A phenylalanine on a strand of the target sits at the heart of this site, offering a binder both backbone hydrogen bonding and a surface to pack against. The target is the probable cyclic pyranopterin monophosphate synthase of Pyrococcus horikoshii, and the binder is a 122-residue nanobody.

Target sequence: MVGGLTHVDEKGVKMVEIGYKDVVFRKAVAKGRIKLKPETVKLIKEGKIEKGNVLATAQIAGILAVKRTPELIPLCHPIPITGVDITFDFGEDYIEVTCEVRAYYKTGVEMEALTGVTVALLAIWDMVKAVEKDEKGQYPYTRIENVHVVEKVKTHNSQ

Starting nanobody: QVQLVESGGALVQPGGSLRLSCAASGFYIIGAIMRWYRQAPGKEREWVATINLFLGEPAYEDSVKGRFTISRDDARNTVYLQMNSLKPEDTAVYYCAKVGGSSPDEASGTSWGQGTQVTVSS

The predicted pose of the binder on its target:
């Protein structure tokens, strides 16, 4: 075991045991932003991106990623997700993605929420990359930033 | 600042119809999940209908299915609730809500309007 990390043992890494834990309501909310040229944000709002509906694609991609989190983050337990909401807010030069994940289970869903936000942001980037590139094919303005957990809720059963 | 302004509430007879409107400002409804809630006197606020950003059918509370229809007009930034076959138990203040987003004071916050009164009585 390396330095008190819960996912490490003498064989490398291990998945934390949760079989003994109670099933309770779990919610997590994550947010993140993609910084874009103001012109690109305007095109997204006007539905003028050539590849299609940017927000629809990002929402679907994020929802699918939430469900596939244990395939992407190796030591995460598979969790039976009961709800996912992905929404968008606009600034002049960014889009903020919010992902809320809900489940009844033995461990939290913050990694699922983070994964949903991150993949939704990647989908936005991919959908708009043609208009974000400069003449050298680089991305001088495009950044994914401020991906974080905003809220975690664990509600024990009351009998 | 996020603002939601409901309108269209009125006094109607049982069996009547109303259309509620929710004008949004400070954000674009195209990026949001929008809902209607209602609160009868002395009761907790209850969910009525939800419309998501894209594909998929709107969702409704069981007692209003087939009678109420939620819709959206992205160009006018407005959400609607068409209410048909109204019953006395539909009497309530109806609230439009934006789900999620960047309210300064709420991590996952729901933003609420001021409400519009619907009264169904003979």

All structures and binding effects here are computed estimates that only experiments could confirm. Numbering is sequential along each chain and follows no antibody scheme. Each step is made on the best design so far, called the template, and compared with it.

Step 1 makes three changes in CDR2: Asn52Lys, Leu53Val and Phe54Leu. Asn52 hydrogen bonds to target Gln59, Leu53 rests on target Phe88, and Phe54 covers target Asn53, Leu55 and Ala56. The bottom line on this trio is that predicted binding is about the same. The pose shifts, and Lys52 forms a salt bridge with target Asp85 but lies near the like charge of target Arg102. Val53 meets target Gln59 and Phe88, while Leu54 keeps only target Ala56. Gains and losses may cancel, and the template stays.

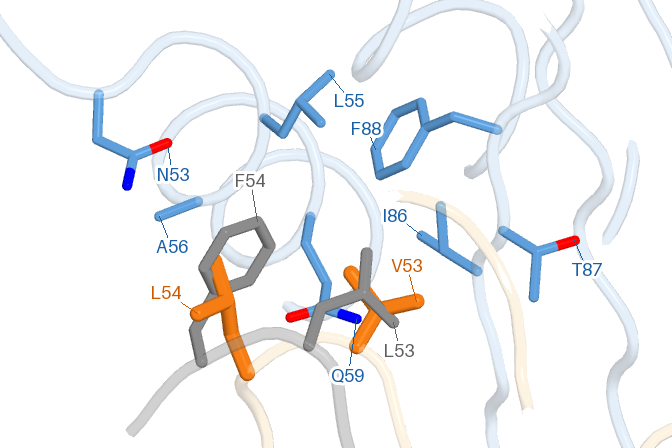
Leu53Val and Phe54Leu near target Leu55, Ala56, Gln59 and Phe88, with old side chains gray, new ones orange and target residues blue. Here and below, any dashes link polar atoms that lie close in one sampled model; the text goes by what most predictions agree on, which may be fewer bonds.

Step 2 is Gly100His in CDR3, where the glycine only grazes target Thr87. The Gly100His variant is predicted to bind more strongly and becomes the template. His100 hydrogen bonds to target Thr87 and lies against target Thr98. Binder Ser102 gains hydrogen bonds to target Asp85 and binder Glu106 pairs with target Lys27, though binder Asn52 lets go of target Gln59. Replacing a flexible glycine plausibly helps the whole loop settle on the target's strands.

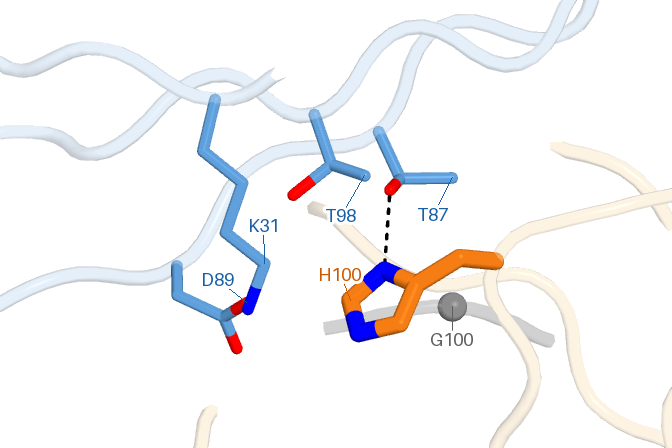
Gly100His with target Lys31, Thr87, Asp89 and Thr98.

Step 3 is Gly31Met in CDR1, where the glycine makes a backbone-to-backbone hydrogen bond with target Phe88. If this change is made, binding is expected to be far poorer, so it is dropped. The variant has no reliable pose from which to read contacts. A likely explanation is that the close approach of the two backbones leaves no room for methionine.

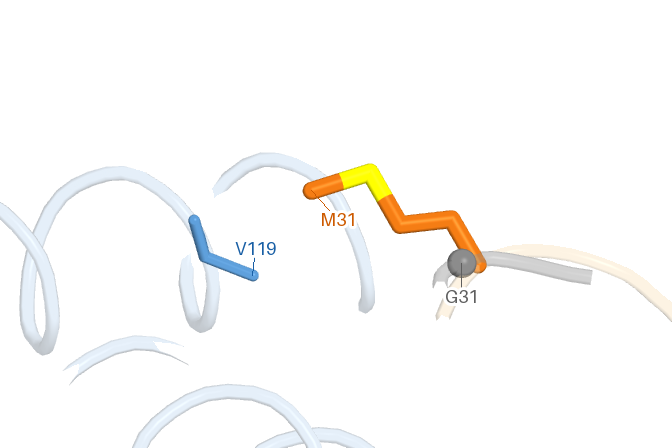
Gly31Met with target Val119, the old binder laid onto the new pose.

Step 4 is Val99His in CDR3, replacing a valine that makes only faint contact with target Thr87. Introducing it is predicted to lower binding, and the template keeps valine. His99 packs against target Asp85 and hydrogen bonds to it, but the pose shifts. Binder Ile33 leaves that aspartate, and binder His100 loses target Thr87 and Thr98. The new bond seems to cost more in displaced neighbours than it returns.

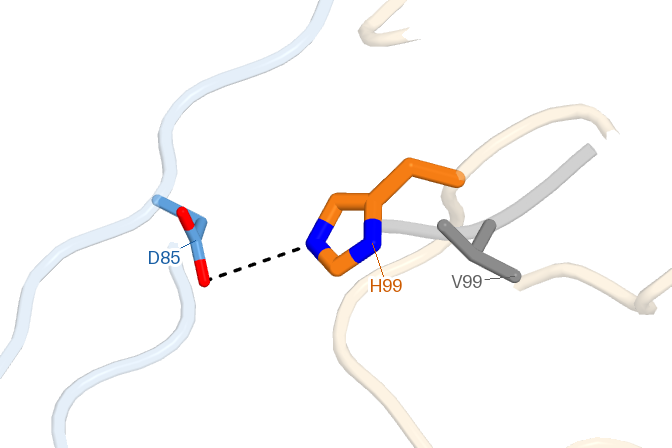
Val99His with target Asp85.

Step 5 is His100Thr, replacing the ring that bonds to target Thr87 and leans on target Thr98. Modelled engagement of the target is comparable to that of the template, which is retained. Thr100 only brushes the surface, binder Ser102 moves its hydrogen bonds from target Asp85 to target Glu100, and binder Ile30 gains packing on target Leu55. These alternatives apparently make up for the histidine's contacts.

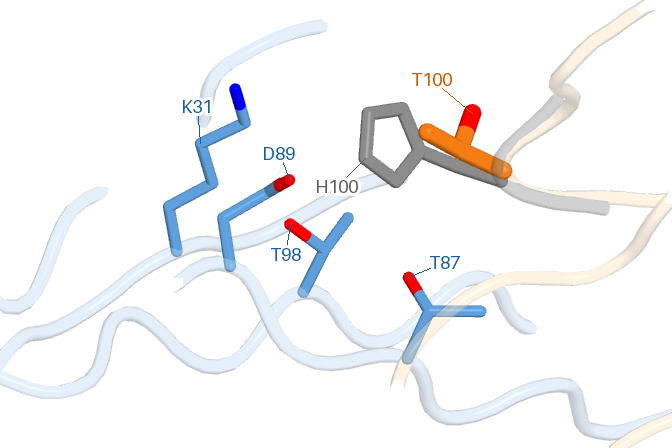
His100Thr with target Lys31, Thr87, Asp89 and Thr98.

Step 6 is Tyr28Phe in CDR1. The tyrosine lies against target Lys45 and Phe90 and hydrogen bonds to the lysine. With Tyr28Phe, the nanobody is predicted to be a poorer binder than the template, so tyrosine stays. The ring keeps its packing, but the hydrogen bond goes with the hydroxyl, and binder His100 also loses target Thr87 and Thr98. The hydroxyl may help hold the binder in register.

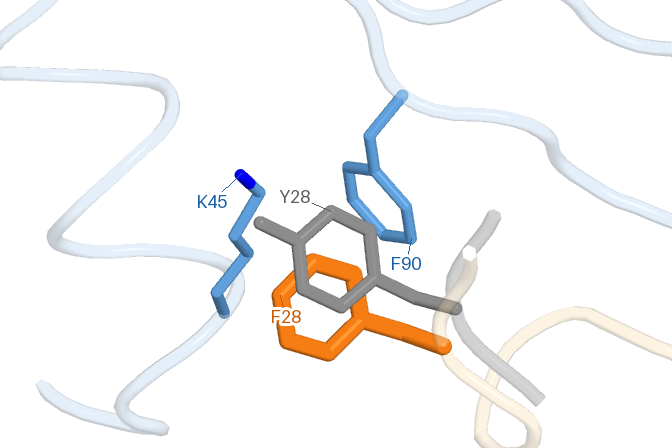
Tyr28Phe with target Lys45 and Phe90.

Step 7 pairs Val99Ala with His100Arg. Val99 skims target Thr87, while His100 engages target Thr87 and Thr98. The bottom line on the pair is little difference in predicted binding, and neither is carried forward. Ala99 has no lasting contact, Arg100 sits near the positive charge of target Lys27, and binder Glu106 loses its salt bridge to that lysine. New packing elsewhere, including binder Leu55 on target Ile63, may offset the poorer electrostatics.

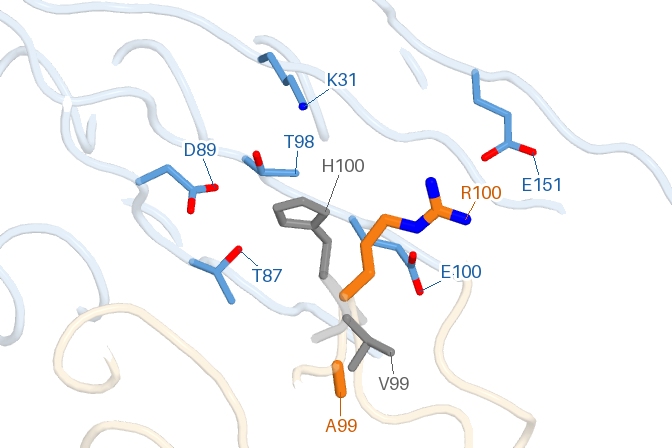
His100Arg and Val99Ala with target Thr87, Asp89, Thr98 and Glu100.

Step 8 combines Ala32Gln, Leu53Val and His100Thr, one in each CDR. Ala32 lightly touches target Thr87 and Phe88, Leu53 packs against both, and His100 contacts target Thr87 and Thr98. This variant is predicted to bind less strongly and is set aside. Gln32 hydrogen bonds to target Asp89 and the backbone of target Phe88, and Thr100 to target Glu100. However, Val53 hardly reaches the surface, binder Tyr28 loses target Lys45, and binder Lys98 loses its salt bridge to target Asp89. The losses seem to outweigh the new bonds, though no single change can be blamed.

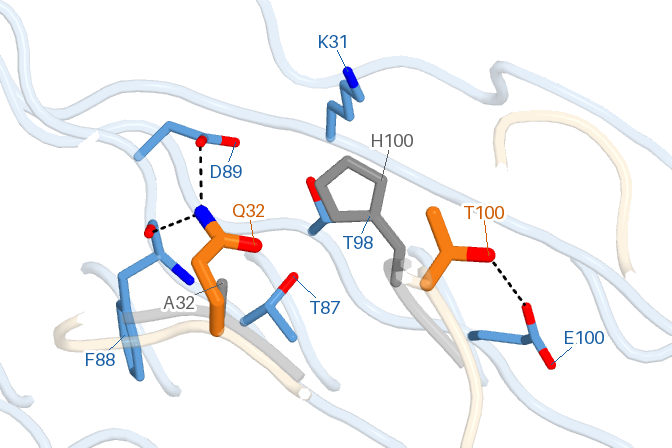
His100Thr and Ala32Gln with target Thr87, Phe88, Asp89, Thr98 and Glu100.

Step 9 combines Tyr28Trp, Leu53Phe and His100Ser. In the template, Tyr28 meets target Lys45 and Phe90, Leu53 meets target Thr87 and Phe88, and His100 meets target Thr87 and Thr98. If these changes are made, binding is expected to be far poorer, so none is kept. Trp28 packs without the hydrogen bond, Phe53 spreads over target Leu55, Gln59 and Phe88, and Ser100 makes little contact. Binder Ile30 loses target Phe90, and binder Phe54 slides from target Leu55 and Ala56 to target Gln59 and Ile60. The larger rings may displace their neighbours, but the three effects cannot be separated.

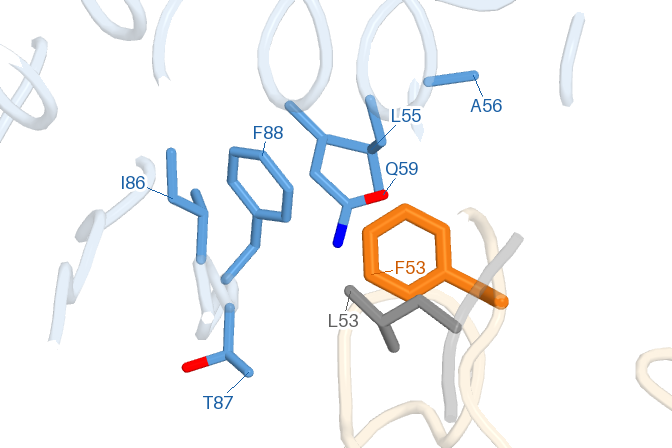
Leu53Phe with target Leu55, Gln59, Thr87 and Phe88.

Step 10 is Ala32Tyr, at the CDR1 alanine that just reaches target Thr87 and Phe88. Introducing it is predicted to lower binding sharply, and the template stands. No dependable pose emerges, so there are no contacts to explain the result.

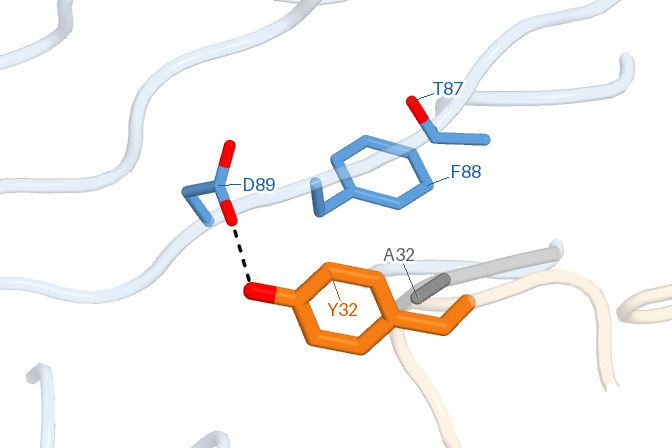
Ala32Tyr with target Thr87, Phe88 and Asp89.

Step 11 joins Ala32Trp to Ala107Ser. Ala32 has that same light contact with target Thr87 and Phe88, and Ala107 in CDR3 has no steady partner. With both changes, the nanobody is predicted to be a better binder and becomes the template. Trp32 hydrogen bonds to the backbone of target Phe88 and lies against target Asp89, which loses its salt bridge to binder Lys98. Ser107 makes no stable contact, so the tryptophan is the likelier cause, although it is not tested alone. Given the tyrosine result, the indole's shape and the placement of its NH may matter more than bulk.

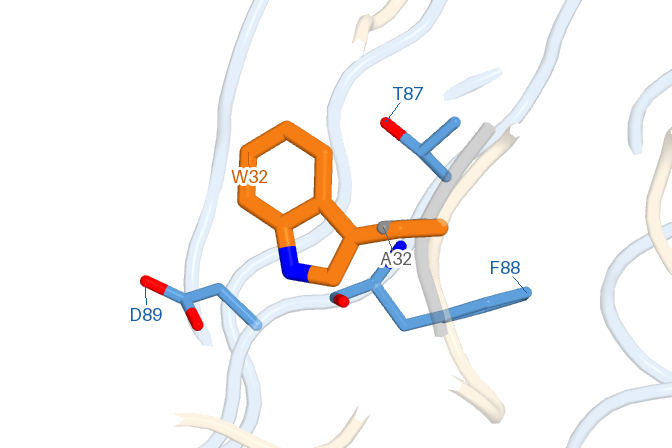
Ala32Trp with target Thr87, Phe88 and Asp89.

Step 12 pairs Asn52Lys with Val99Ala. Asn52 now only brushes target Gln59 and Asp85, as Val99 does target Thr87. The bottom line is that predicted binding is essentially unaffected, and the template is unchanged. Lys52 forms a salt bridge with target Asp85, while Ala99 stays marginal. Binder Glu106 loses its bridge to target Lys27, so one ion pair may simply be traded for another.

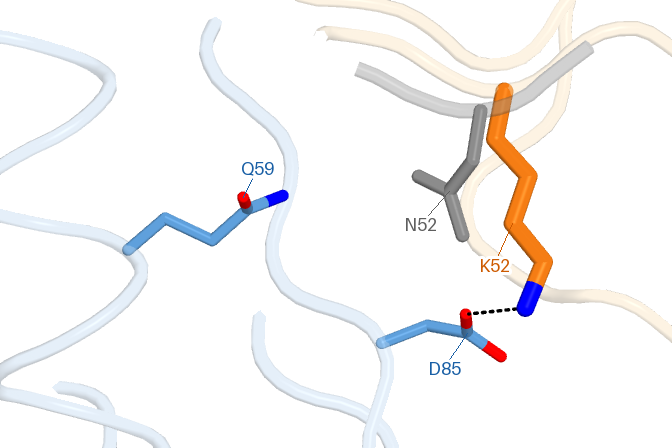
Asn52Lys with target Gln59 and Asp85.

Step 13 combines Leu55Ser, Val99Ala and Gly109Val. Binder Leu55 in CDR2 rests on target Ile60, Val99 grazes target Thr87, and Gly109 in CDR3 has no regular contact. This variant is predicted to bind more strongly, and all three changes enter the template. Neither Ser55 nor Val109 holds the target, and Ala99 scarcely touches it. Elsewhere, binder Trp32 gains a hydrogen bond to target Asp89, binder Phe54 reaches target Gln59, and binder His100 meets target Val29 while losing its bond to target Thr87. The benefit looks indirect, and the contacts do not show which change supplies it.

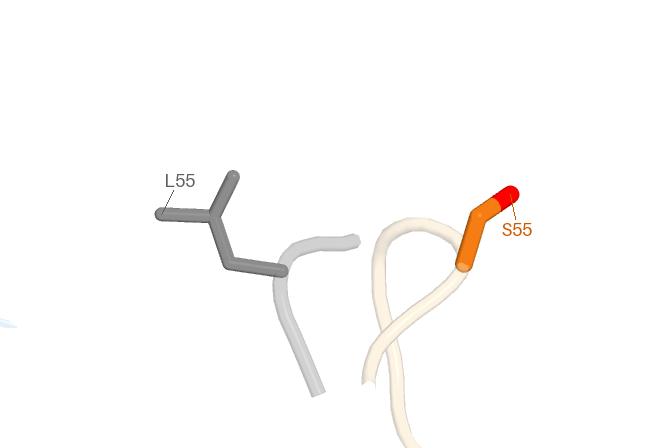
Leu55Ser, the old binder laid onto the new pose, with no target residue close enough to draw.

Step 14 is Asn52Lys alone, where the asparagine makes slight contact with target Asp85. If this change is made, binding is expected to be slightly better, and it is carried forward. Lys52 again forms a salt bridge with target Asp85. This time it comes without the nearby like charge of step 1 or the lost ion pair of step 12, which may be why a small gain shows.

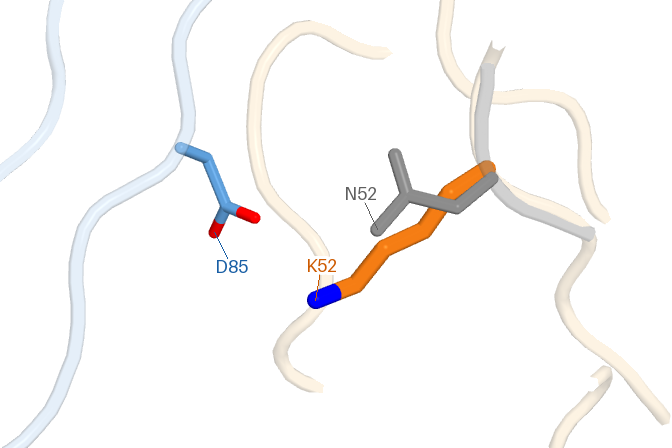
Asn52Lys with target Asp85.

The best design overall carries Ala32Trp, Asn52Lys, Leu55Ser, Val99Ala, Gly100His, Ala107Ser and Gly109Val. It is predicted to bind far better than the start, and its interface is modelled with confidence.

Final nanobody: QVQLVESGGALVQPGGSLRLSCAASGFYIIGWIMRWYRQAPGKEREWVATIKLFSGEPAYEDSVKGRFTISRDDARNTVYLQMNSLKPEDTAVYYCAKAHGSSPDESSVTSWGQGTQVTVSS

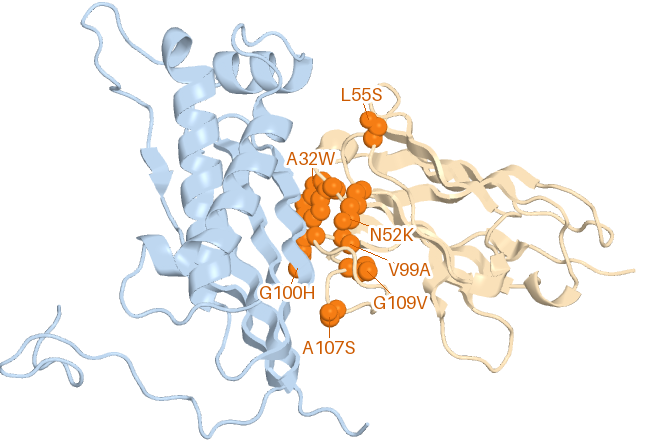
The whole final complex, with the target pale blue, the binder pale orange and side chains that differ from the start as orange spheres.

Against this target, the predictions favor a CDR1 that fits closely along the strand bearing target Phe88. That means glycine at binder position 31 for backbone pairing, tryptophan at 32 to engage target Phe88 and Asp89, and tyrosine at 28 with its hydroxyl on target Lys45. Binder Ile30 and Ile33 add packing on either side. In CDR2, they favor leucine at 53 against target Phe88, phenylalanine at 54 against the helix carrying target Leu55, Ala56 and Gln59, and, modestly, lysine at 52 opposite target Asp85.

CDR3 appears more tolerant. Histidine at binder position 100 is preferred to glycine, though threonine does about as well, and valine or alanine suits position 99. In the final model, binder Ser102, Ser103 and Ser107 hydrogen bond to target Asp85, Arg102 and Lys27, respectively. The predictions argue against methionine at binder position 31, tyrosine at 32, histidine at 99 and loss of the hydroxyl at 28, and they suggest caution with any new contact that dislodges its neighbours.